A phenylalanine on a helix, one turn away from a glutamate, was the landmark of this site on an inner membrane protein from Enterobacterales. Every structure and every change in binding described here was computed, and none was measured.

Target sequence: MPLIPLREVAGWEHDLHAAMNNIQDEIDLVGESAASIDAYAATDPAECFAVLSEYFFSAPELFAPRFPALWQRFCHFYRQDPLARRRENGLQDEGDRRIVH

Starting 78-residue minibinder: MKIVSMKLSVRRKGKIVEYIGSATVLDDGTIKSIRLEDIETGEAQEFDTLSNQTDLARKVLRAVGKMFYVHNIEAQLN

In silico complex, binder last:
Amino acid sequence: MPLIPLREVAGWEHDLHAAMNNIQDEIDLVGESAASIDAYAATDPAECFAVLSEYFFSAPELFAPRFPALWQRFCHFYRQDPLARRRENGLQDEGDRRIVH
Amino acid sequence: MKIVSMKLSVRRKGKIVEYIGSATVLDDGTIKSIRLEDIETGEAQEFDTLSNQTDLARKVLRAVGKMFYVHNIEAQLN
Repeated sequence: MPLIPLREVAGWEHDLHAAMNNIQDEIDLVGESAASIDAYAATDPAECFAVLSEYFFSAPELFAPRFPALWQRFCHFYRQDPLARRRENGLQDEGDRRIVH
Repeated sequence: MKIVSMKLSVRRKGKIVEYIGSATVLDDGTIKSIRLEDIETGEAQEFDTLSNQTDLARKVLRAVGKMFYVHNIEAQLN
């Protein structure tokens, strides 16, 4: 079972709440249908972590540039870097990741 | 290697199907595979997390993430 060290829990919750606020601000500005991240992520820290875990594996390009500190925490927690993996595949198929998006 | 289990309800062909979903987690935290077992029939299906191509796989990954966080917070409170 992956663990969050006790001394890091406050930092994790702080960063998750900041992401929640950022996501809610986008929803308030453009509406849920136009927002890039599922509105459930703004509900509470557990839901935020859940939604970001999905995006970590399935849509890292929506996560990493937007929340770089959380991205690093997630890479350490899950012990992998899906964005680096996607960049390698993009270079093989479509070139530099700047071009892909 | 650890197995993390959860209960899921999924709409399939106009019906709600209940599964026991499980994820095989390596010691380094990698989610290797996701297995769904239909509660009524016992039939199982398994899919590779590297090809997160279905809505079902994404729902399982979200549920696993939530369970990891809740477990960590509950464990840290003790």

That phenylalanine, target Phe57, lay against binder Ile31 and Leu61. Along the binder's helix, Arg58, Arg62 and Lys66 faced the target's acidic Asp38, Glu47 and Glu54. Further on, binder Phe68 and Tyr69 met mostly hydrophobic surfaces, while Asn72 and Gln76 hydrogen-bonded to the backbone near the target's N-terminus. Each step was built on, and compared with, the parent sequence, meaning the best design up to that point.

The first step, Leu50Tyr + Tyr69Arg + Gln76Asn, was expected to give a much weaker binder. Binder Tyr69 had nestled among target Ile4, Leu16, Pro45, Ala46 and Phe49, probably poor surroundings for a charge, and the shorter Asn76 may have missed the target's backbone. The mutant could not be placed reliably, so both ideas remained inferences.

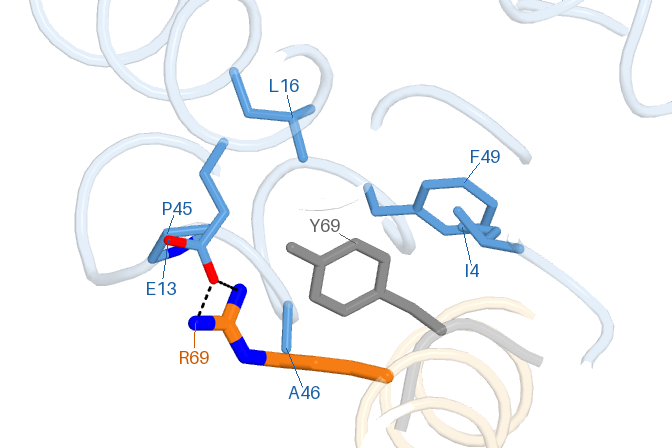
Tyr69Arg, with the old side chain in gray, the new one in orange and target residues including Leu16, Pro45 and Phe49 in blue. In every panel, a dashed line is a polar contact in that particular model; the description keeps to bonds found in a majority of the models.

A much weaker binder was also predicted for Gly65Ile + Phe68Tyr. Binder Gly65 had grazed target Phe49, Ala50, Ser53 and Tyr78, suggesting little room for a branched side chain on that face of the helix. Tyrosine added a hydroxyl where Phe68 had met target Phe77 and Tyr78. No dependable model emerged to separate the two effects.

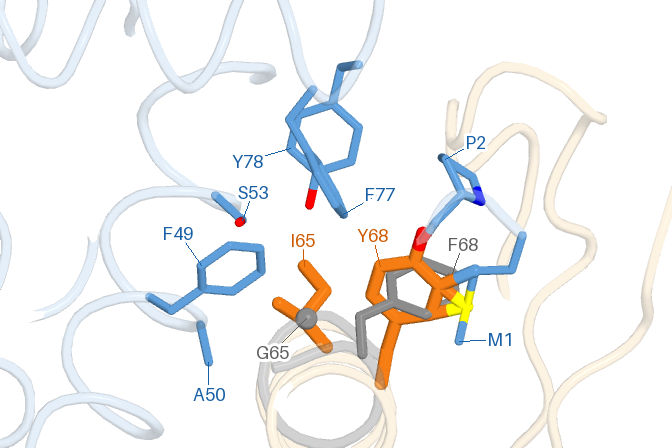
Gly65Ile and Phe68Tyr beside target Phe49, Ala50, Ser53, Phe77 and Tyr78.

Asp28Asn + Leu50Lys + Arg58Gln left expected binding about the same, and was not kept. In the binder's loops, Asn28 made a backbone hydrogen bond to target Arg79, and Lys50 rested against target Arg85. Gln58 preserved the contacts with target Glu54 and Ser58, so a neutral polar residue seemed tolerable there.

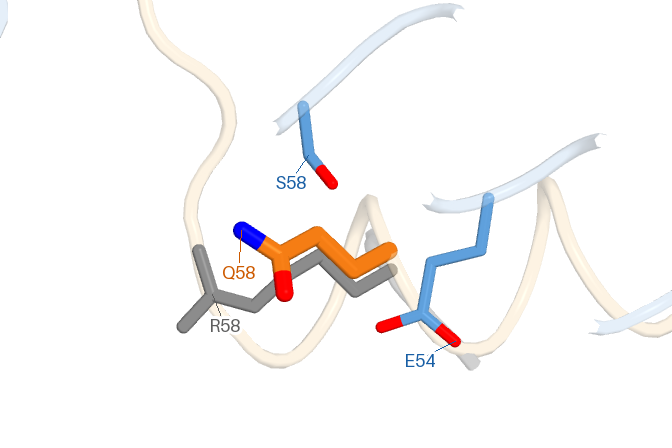
Arg58Gln with target Glu54 and Ser58.

With Val25Arg + Asp28Leu + Arg58Glu, the design was expected to be a weaker binder. Binder Glu58 put a negative charge beside target Glu54, a likely source of repulsion. The binder also shifted, its Ile31 leaving target Phe57 and its Lys66 no longer packing against target Glu47 and Ala50, although any of the mutations could have contributed.

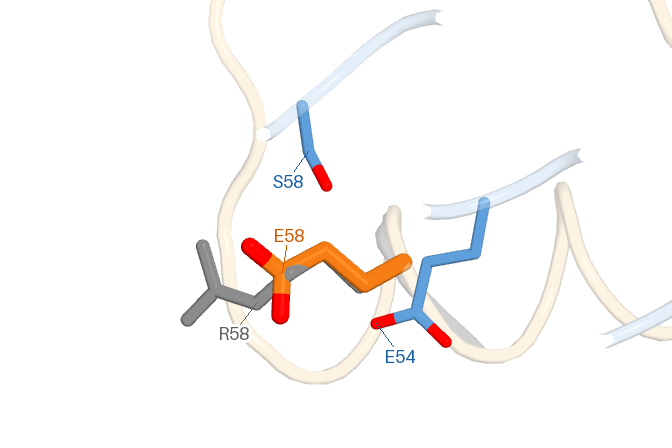
Arg58Glu next to target Glu54 and Ser58.

Arg58Gln + Arg62Gln + Asn72Arg likewise gave a weaker predicted binder, with no trustworthy placement. Since Gln58 had been tolerated, suspicion fell on the other two mutations. Binder Arg62 had formed salt bridges with target Asp38 and Glu54, which glutamine could not reproduce, and the compact Asn72 had hydrogen-bonded to the backbone of target Pro2 and Ile4.

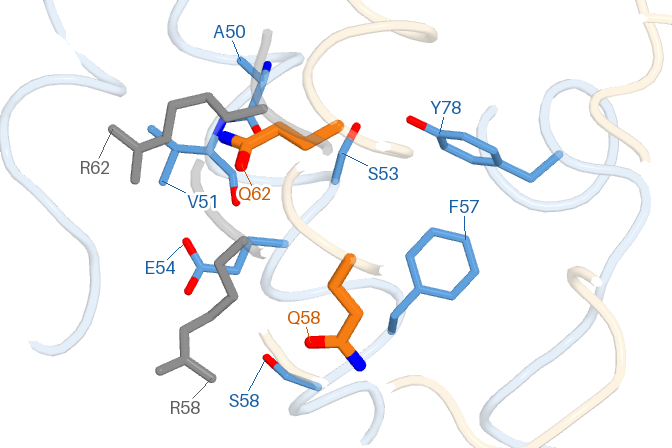
Arg62Gln and Arg58Gln with target Ala50, Val51, Glu54 and Ser58.

Asn52Lys + Gln53Phe made essentially no difference to expected binding. Neither loop position had held a steady contact before. Binder Phe53 now leaned on target Phe57 and Lys52 brushed target Asp93 and Glu94, but these additions apparently counted for little, and the starting design remained the parent sequence.

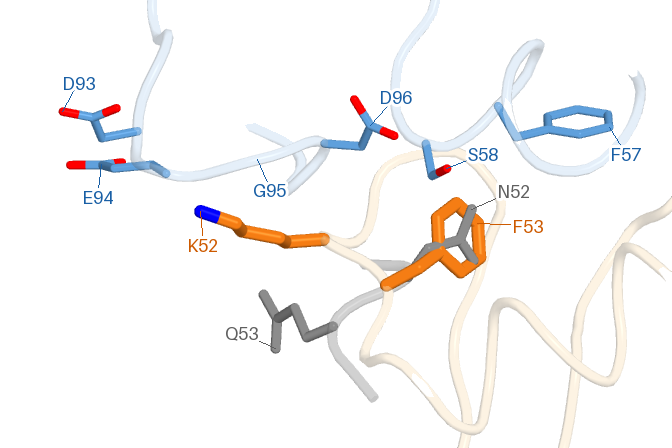
Gln53Phe and Asn52Lys near target Phe57, Ser58, Asp93 and Glu94.

Arg11Ile + Leu61Ile + Glu74Gln was expected to be a stronger binder and became the parent sequence. Of the three new residues, only Ile61 touched the target, still at Phe57. Elsewhere, binder Thr49 reached target Phe57, Ile73 met target Ile4, and Tyr69 gained a hydrogen bond to target Glu13, while some other packing was lost. The branched isoleucine may have reseated the helix, but its effect was not isolated.

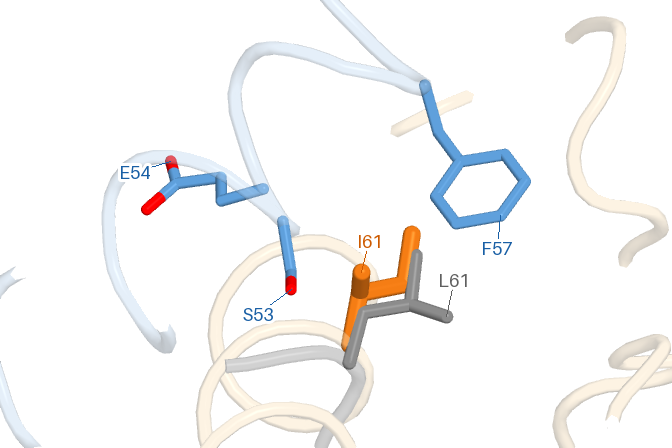
Leu61Ile with target Ser53, Glu54 and Phe57.

The prediction for Gln45Asp + Gln53Leu + Phe68Ile was a weaker binder. In the parent sequence, Phe68 lay against target Phe49, Phe77 and Tyr78, whereas isoleucine reached only Phe77. Losing a broad ring from this aromatic cluster seemed the likeliest cause, since binder Asp45 made no steady contact and Leu53 only skimmed target Phe57.

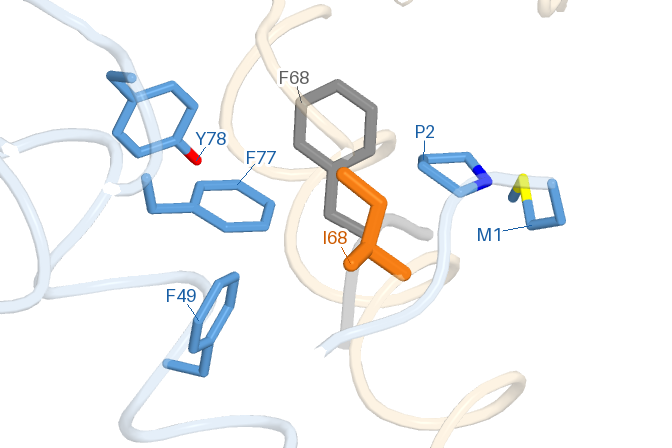
Phe68Ile among target Phe49, Phe77 and Tyr78.

Asp48Ser + Asn52Thr + Tyr69Arg was expected to be a far weaker binder and could not be docked with confidence. The two loop positions had made no steady contacts, which pointed to binder Tyr69. Arginine might in principle have paired with target Glu13, but was probably a poor substitute for the ring against target Leu16, Pro45, Ala46 and Phe49.

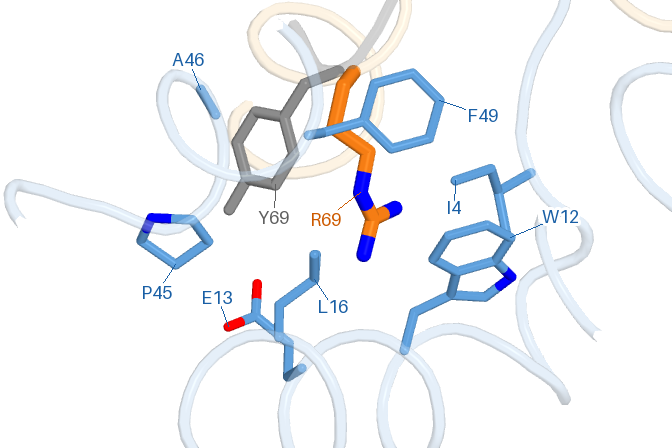
Tyr69Arg with target Glu13, Leu16, Pro45, Ala46 and Phe49.

Phe47Ile + Gln53Leu + Ala63Ser yielded a stronger predicted binder, and all three mutations were carried forward. Binder Gln53 had touched target Ser58, and leucine kept that contact while adding target Phe57. Hydrophobic cover for that ring was a plausible benefit, though binder Ile47 and Ser63, both off the interface, may have acted through the fold.

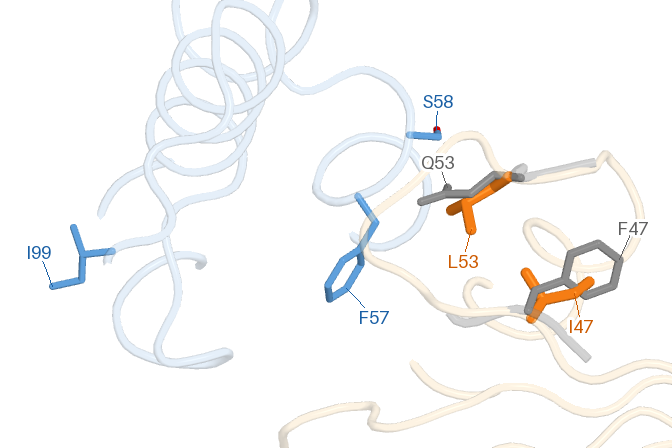
Gln53Leu and Phe47Ile with target Phe57, Ser58 and Ile99.

After Phe68Tyr + Ile73Ala, the design was expected to be a much weaker binder. Binder Ile73 had come to lie against target Ile4, Trp12, Glu13 and Phe49, and the small alanine held none of them. Tyr68 retained target Phe77 and Tyr78 but lost Phe49, and binder Tyr69 lost its hydrogen bond to target Glu13. Either mutation could have loosened this end of the helix.

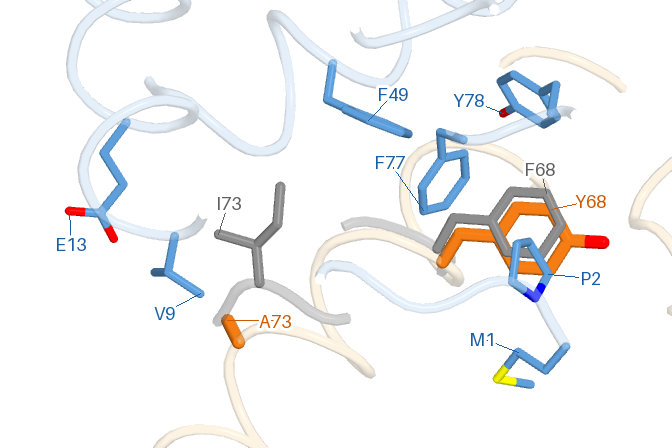
Phe68Tyr and Ile73Ala near target Glu13, Phe49, Phe77 and Tyr78.

Asp27Asn + Arg58Glu came out as a weaker binder in the prediction. Binder Asp27 had only grazed target Leu3, but Arg58 by now formed a salt bridge with target Glu54. Glutamate replaced that attraction with neighbouring like charges, supporting the earlier suspicion of repulsion.

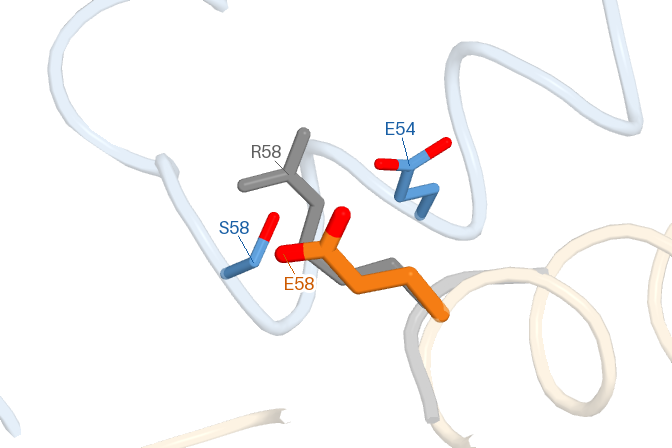
Arg58Glu alongside target Glu54 and Ser58.

Val25Ile + Gln45Glu was expected to make a stronger binder, and this became the parent sequence. Both positions sat on binder strands and had no steady target contact before or after, so the contacts did not explain the gain.

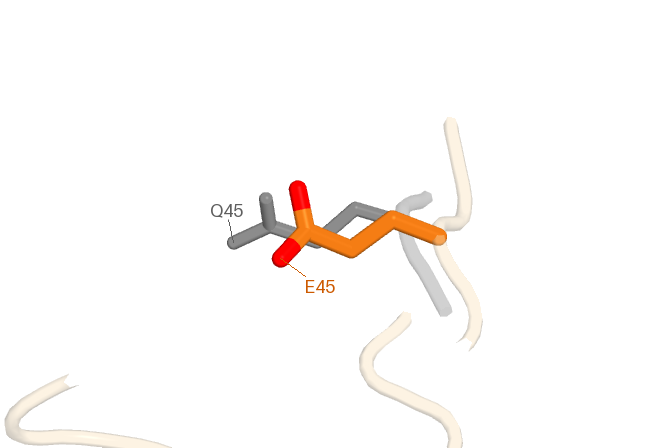
Gln45Glu, with no target residue near enough to be drawn.

For Ile31Leu + Leu53Phe + Phe68Ile, the expectation was a much weaker binder, with no reliable bound structure. Binder Phe68 again gave up its ring, while leucine reshaped position 31, which had touched target Phe57 and Tyr78. Phe53 had been tolerated earlier, making the other two mutations the likelier causes.

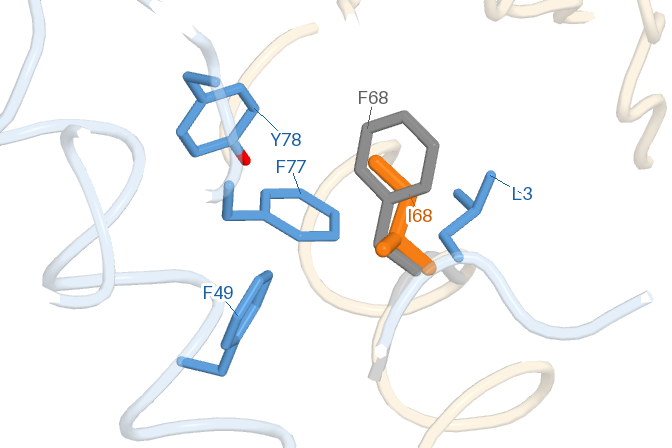
Phe68Ile with target Leu3, Phe49, Phe77 and Tyr78.

Leu50Val + Arg58Ile + Ile61Met was predicted to be a weaker binder. Binder Ile58 touched target Phe57 but could not form the salt bridge to target Glu54, Met61 traded target Ser53 for Tyr78, and Val50 largely withdrew from target Arg85. The binder shifted, breaking salt bridges from its Asp28 and Arg62 to target Arg79 and Asp38, respectively. New backbone hydrogen bonds from its loops apparently did not compensate.

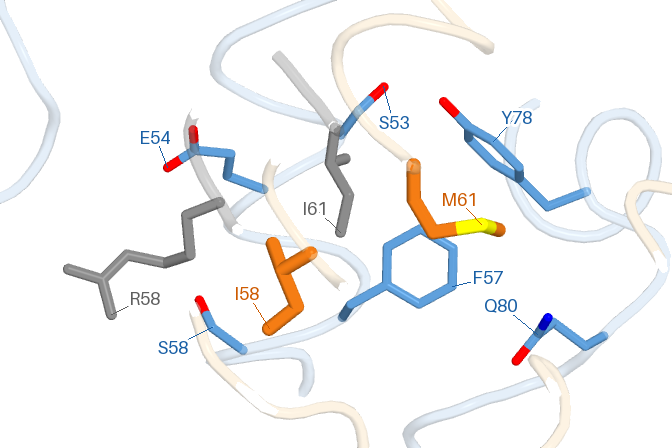
Arg58Ile and Ile61Met beside target Ser53, Glu54, Phe57 and Tyr78.

Tyr69Phe + Ile73Gly produced what was expected to be a far weaker binder, whose position on the target was uncertain. Phenylalanine lacked the hydroxyl that had bonded to target Glu13. Glycine removed the side chain lying against target Ile4, Trp12 and Phe49, and may also have destabilized the helix, so the hydroxyl's own worth stayed unresolved.

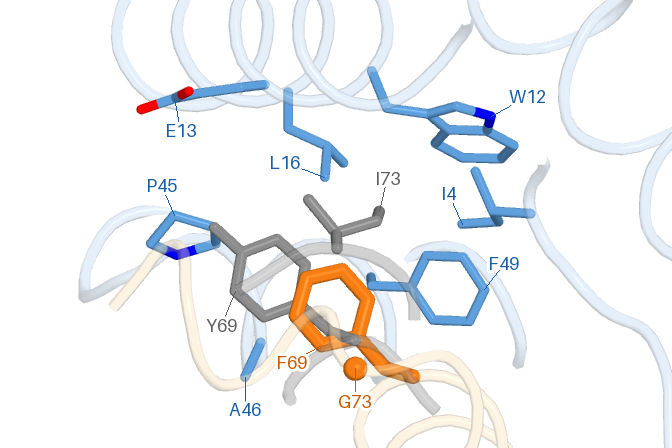
Tyr69Phe and Ile73Gly with target Ile4, Trp12, Glu13 and Phe49.

Thr49Ile + Gly65Thr + Lys66Val was also expected to be a much weaker binder, and gave no convincing complex. Threonine again put a branched side chain at binder position 65, where space looked tight. Valine could not keep Lys66's salt bridge to target Glu47, and both newcomers were poor helix formers. Binder Thr49 had touched target Phe57, so its replacement may have mattered too.

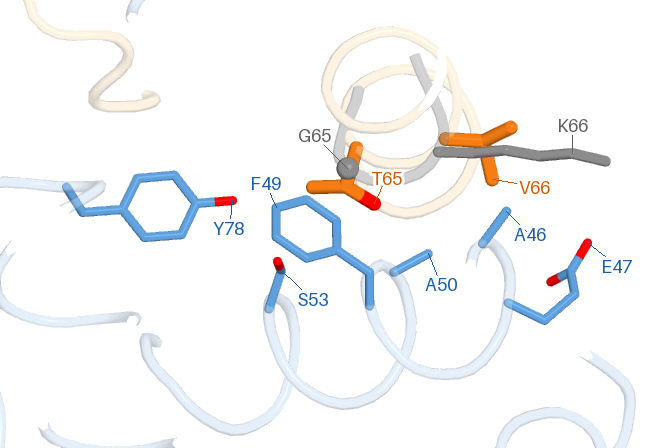
Gly65Thr and Lys66Val near target Glu47, Phe49, Ala50, Ser53 and Tyr78.

The best design overall carried Arg11Ile + Val25Ile + Gln45Glu + Phe47Ile + Gln53Leu + Leu61Ile + Ala63Ser + Glu74Gln. It was expected to be a much stronger binder than the starting design, and its interface was modelled with confidence.

Final sequence: MKIVSMKLSVIRKGKIVEYIGSATILDDGTIKSIRLEDIETGEAEEIDTLSNLTDLARKVIRSVGKMFYVHNIQAQLN

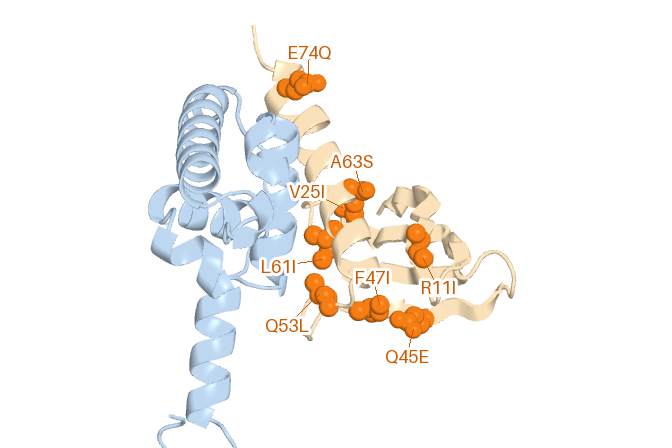
The final complex, with the target in pale blue, the binder in pale orange and side chains that differ from the start as orange spheres.

Taken together, and allowing that mutations always came in groups, the predictions favored a binder helix with a close-fitting hydrophobic face. It had glycine at position 65, Phe68 against target Phe49, Phe77 and Tyr78, Tyr69 spanning a nonpolar patch and target Glu13, and a bulky aliphatic Ile73 by target Ile4 and Trp12. Binder Ile31, Thr49, Leu53 and Ile61 gave target Phe57 a largely aliphatic surround.

Around that core, the predictions favored positive side chains at binder positions 62 and 66 for target Asp38, Glu54 and Glu47, and arginine at 58, where glutamine also seemed acceptable. The amides of binder Asn72 and Gln76 held the target's N-terminal backbone. The computed results argued against an acid at binder position 58, added bulk at 65, isoleucine or tyrosine at 68, arginine at 69 or 72, and trimming the side chain at 73.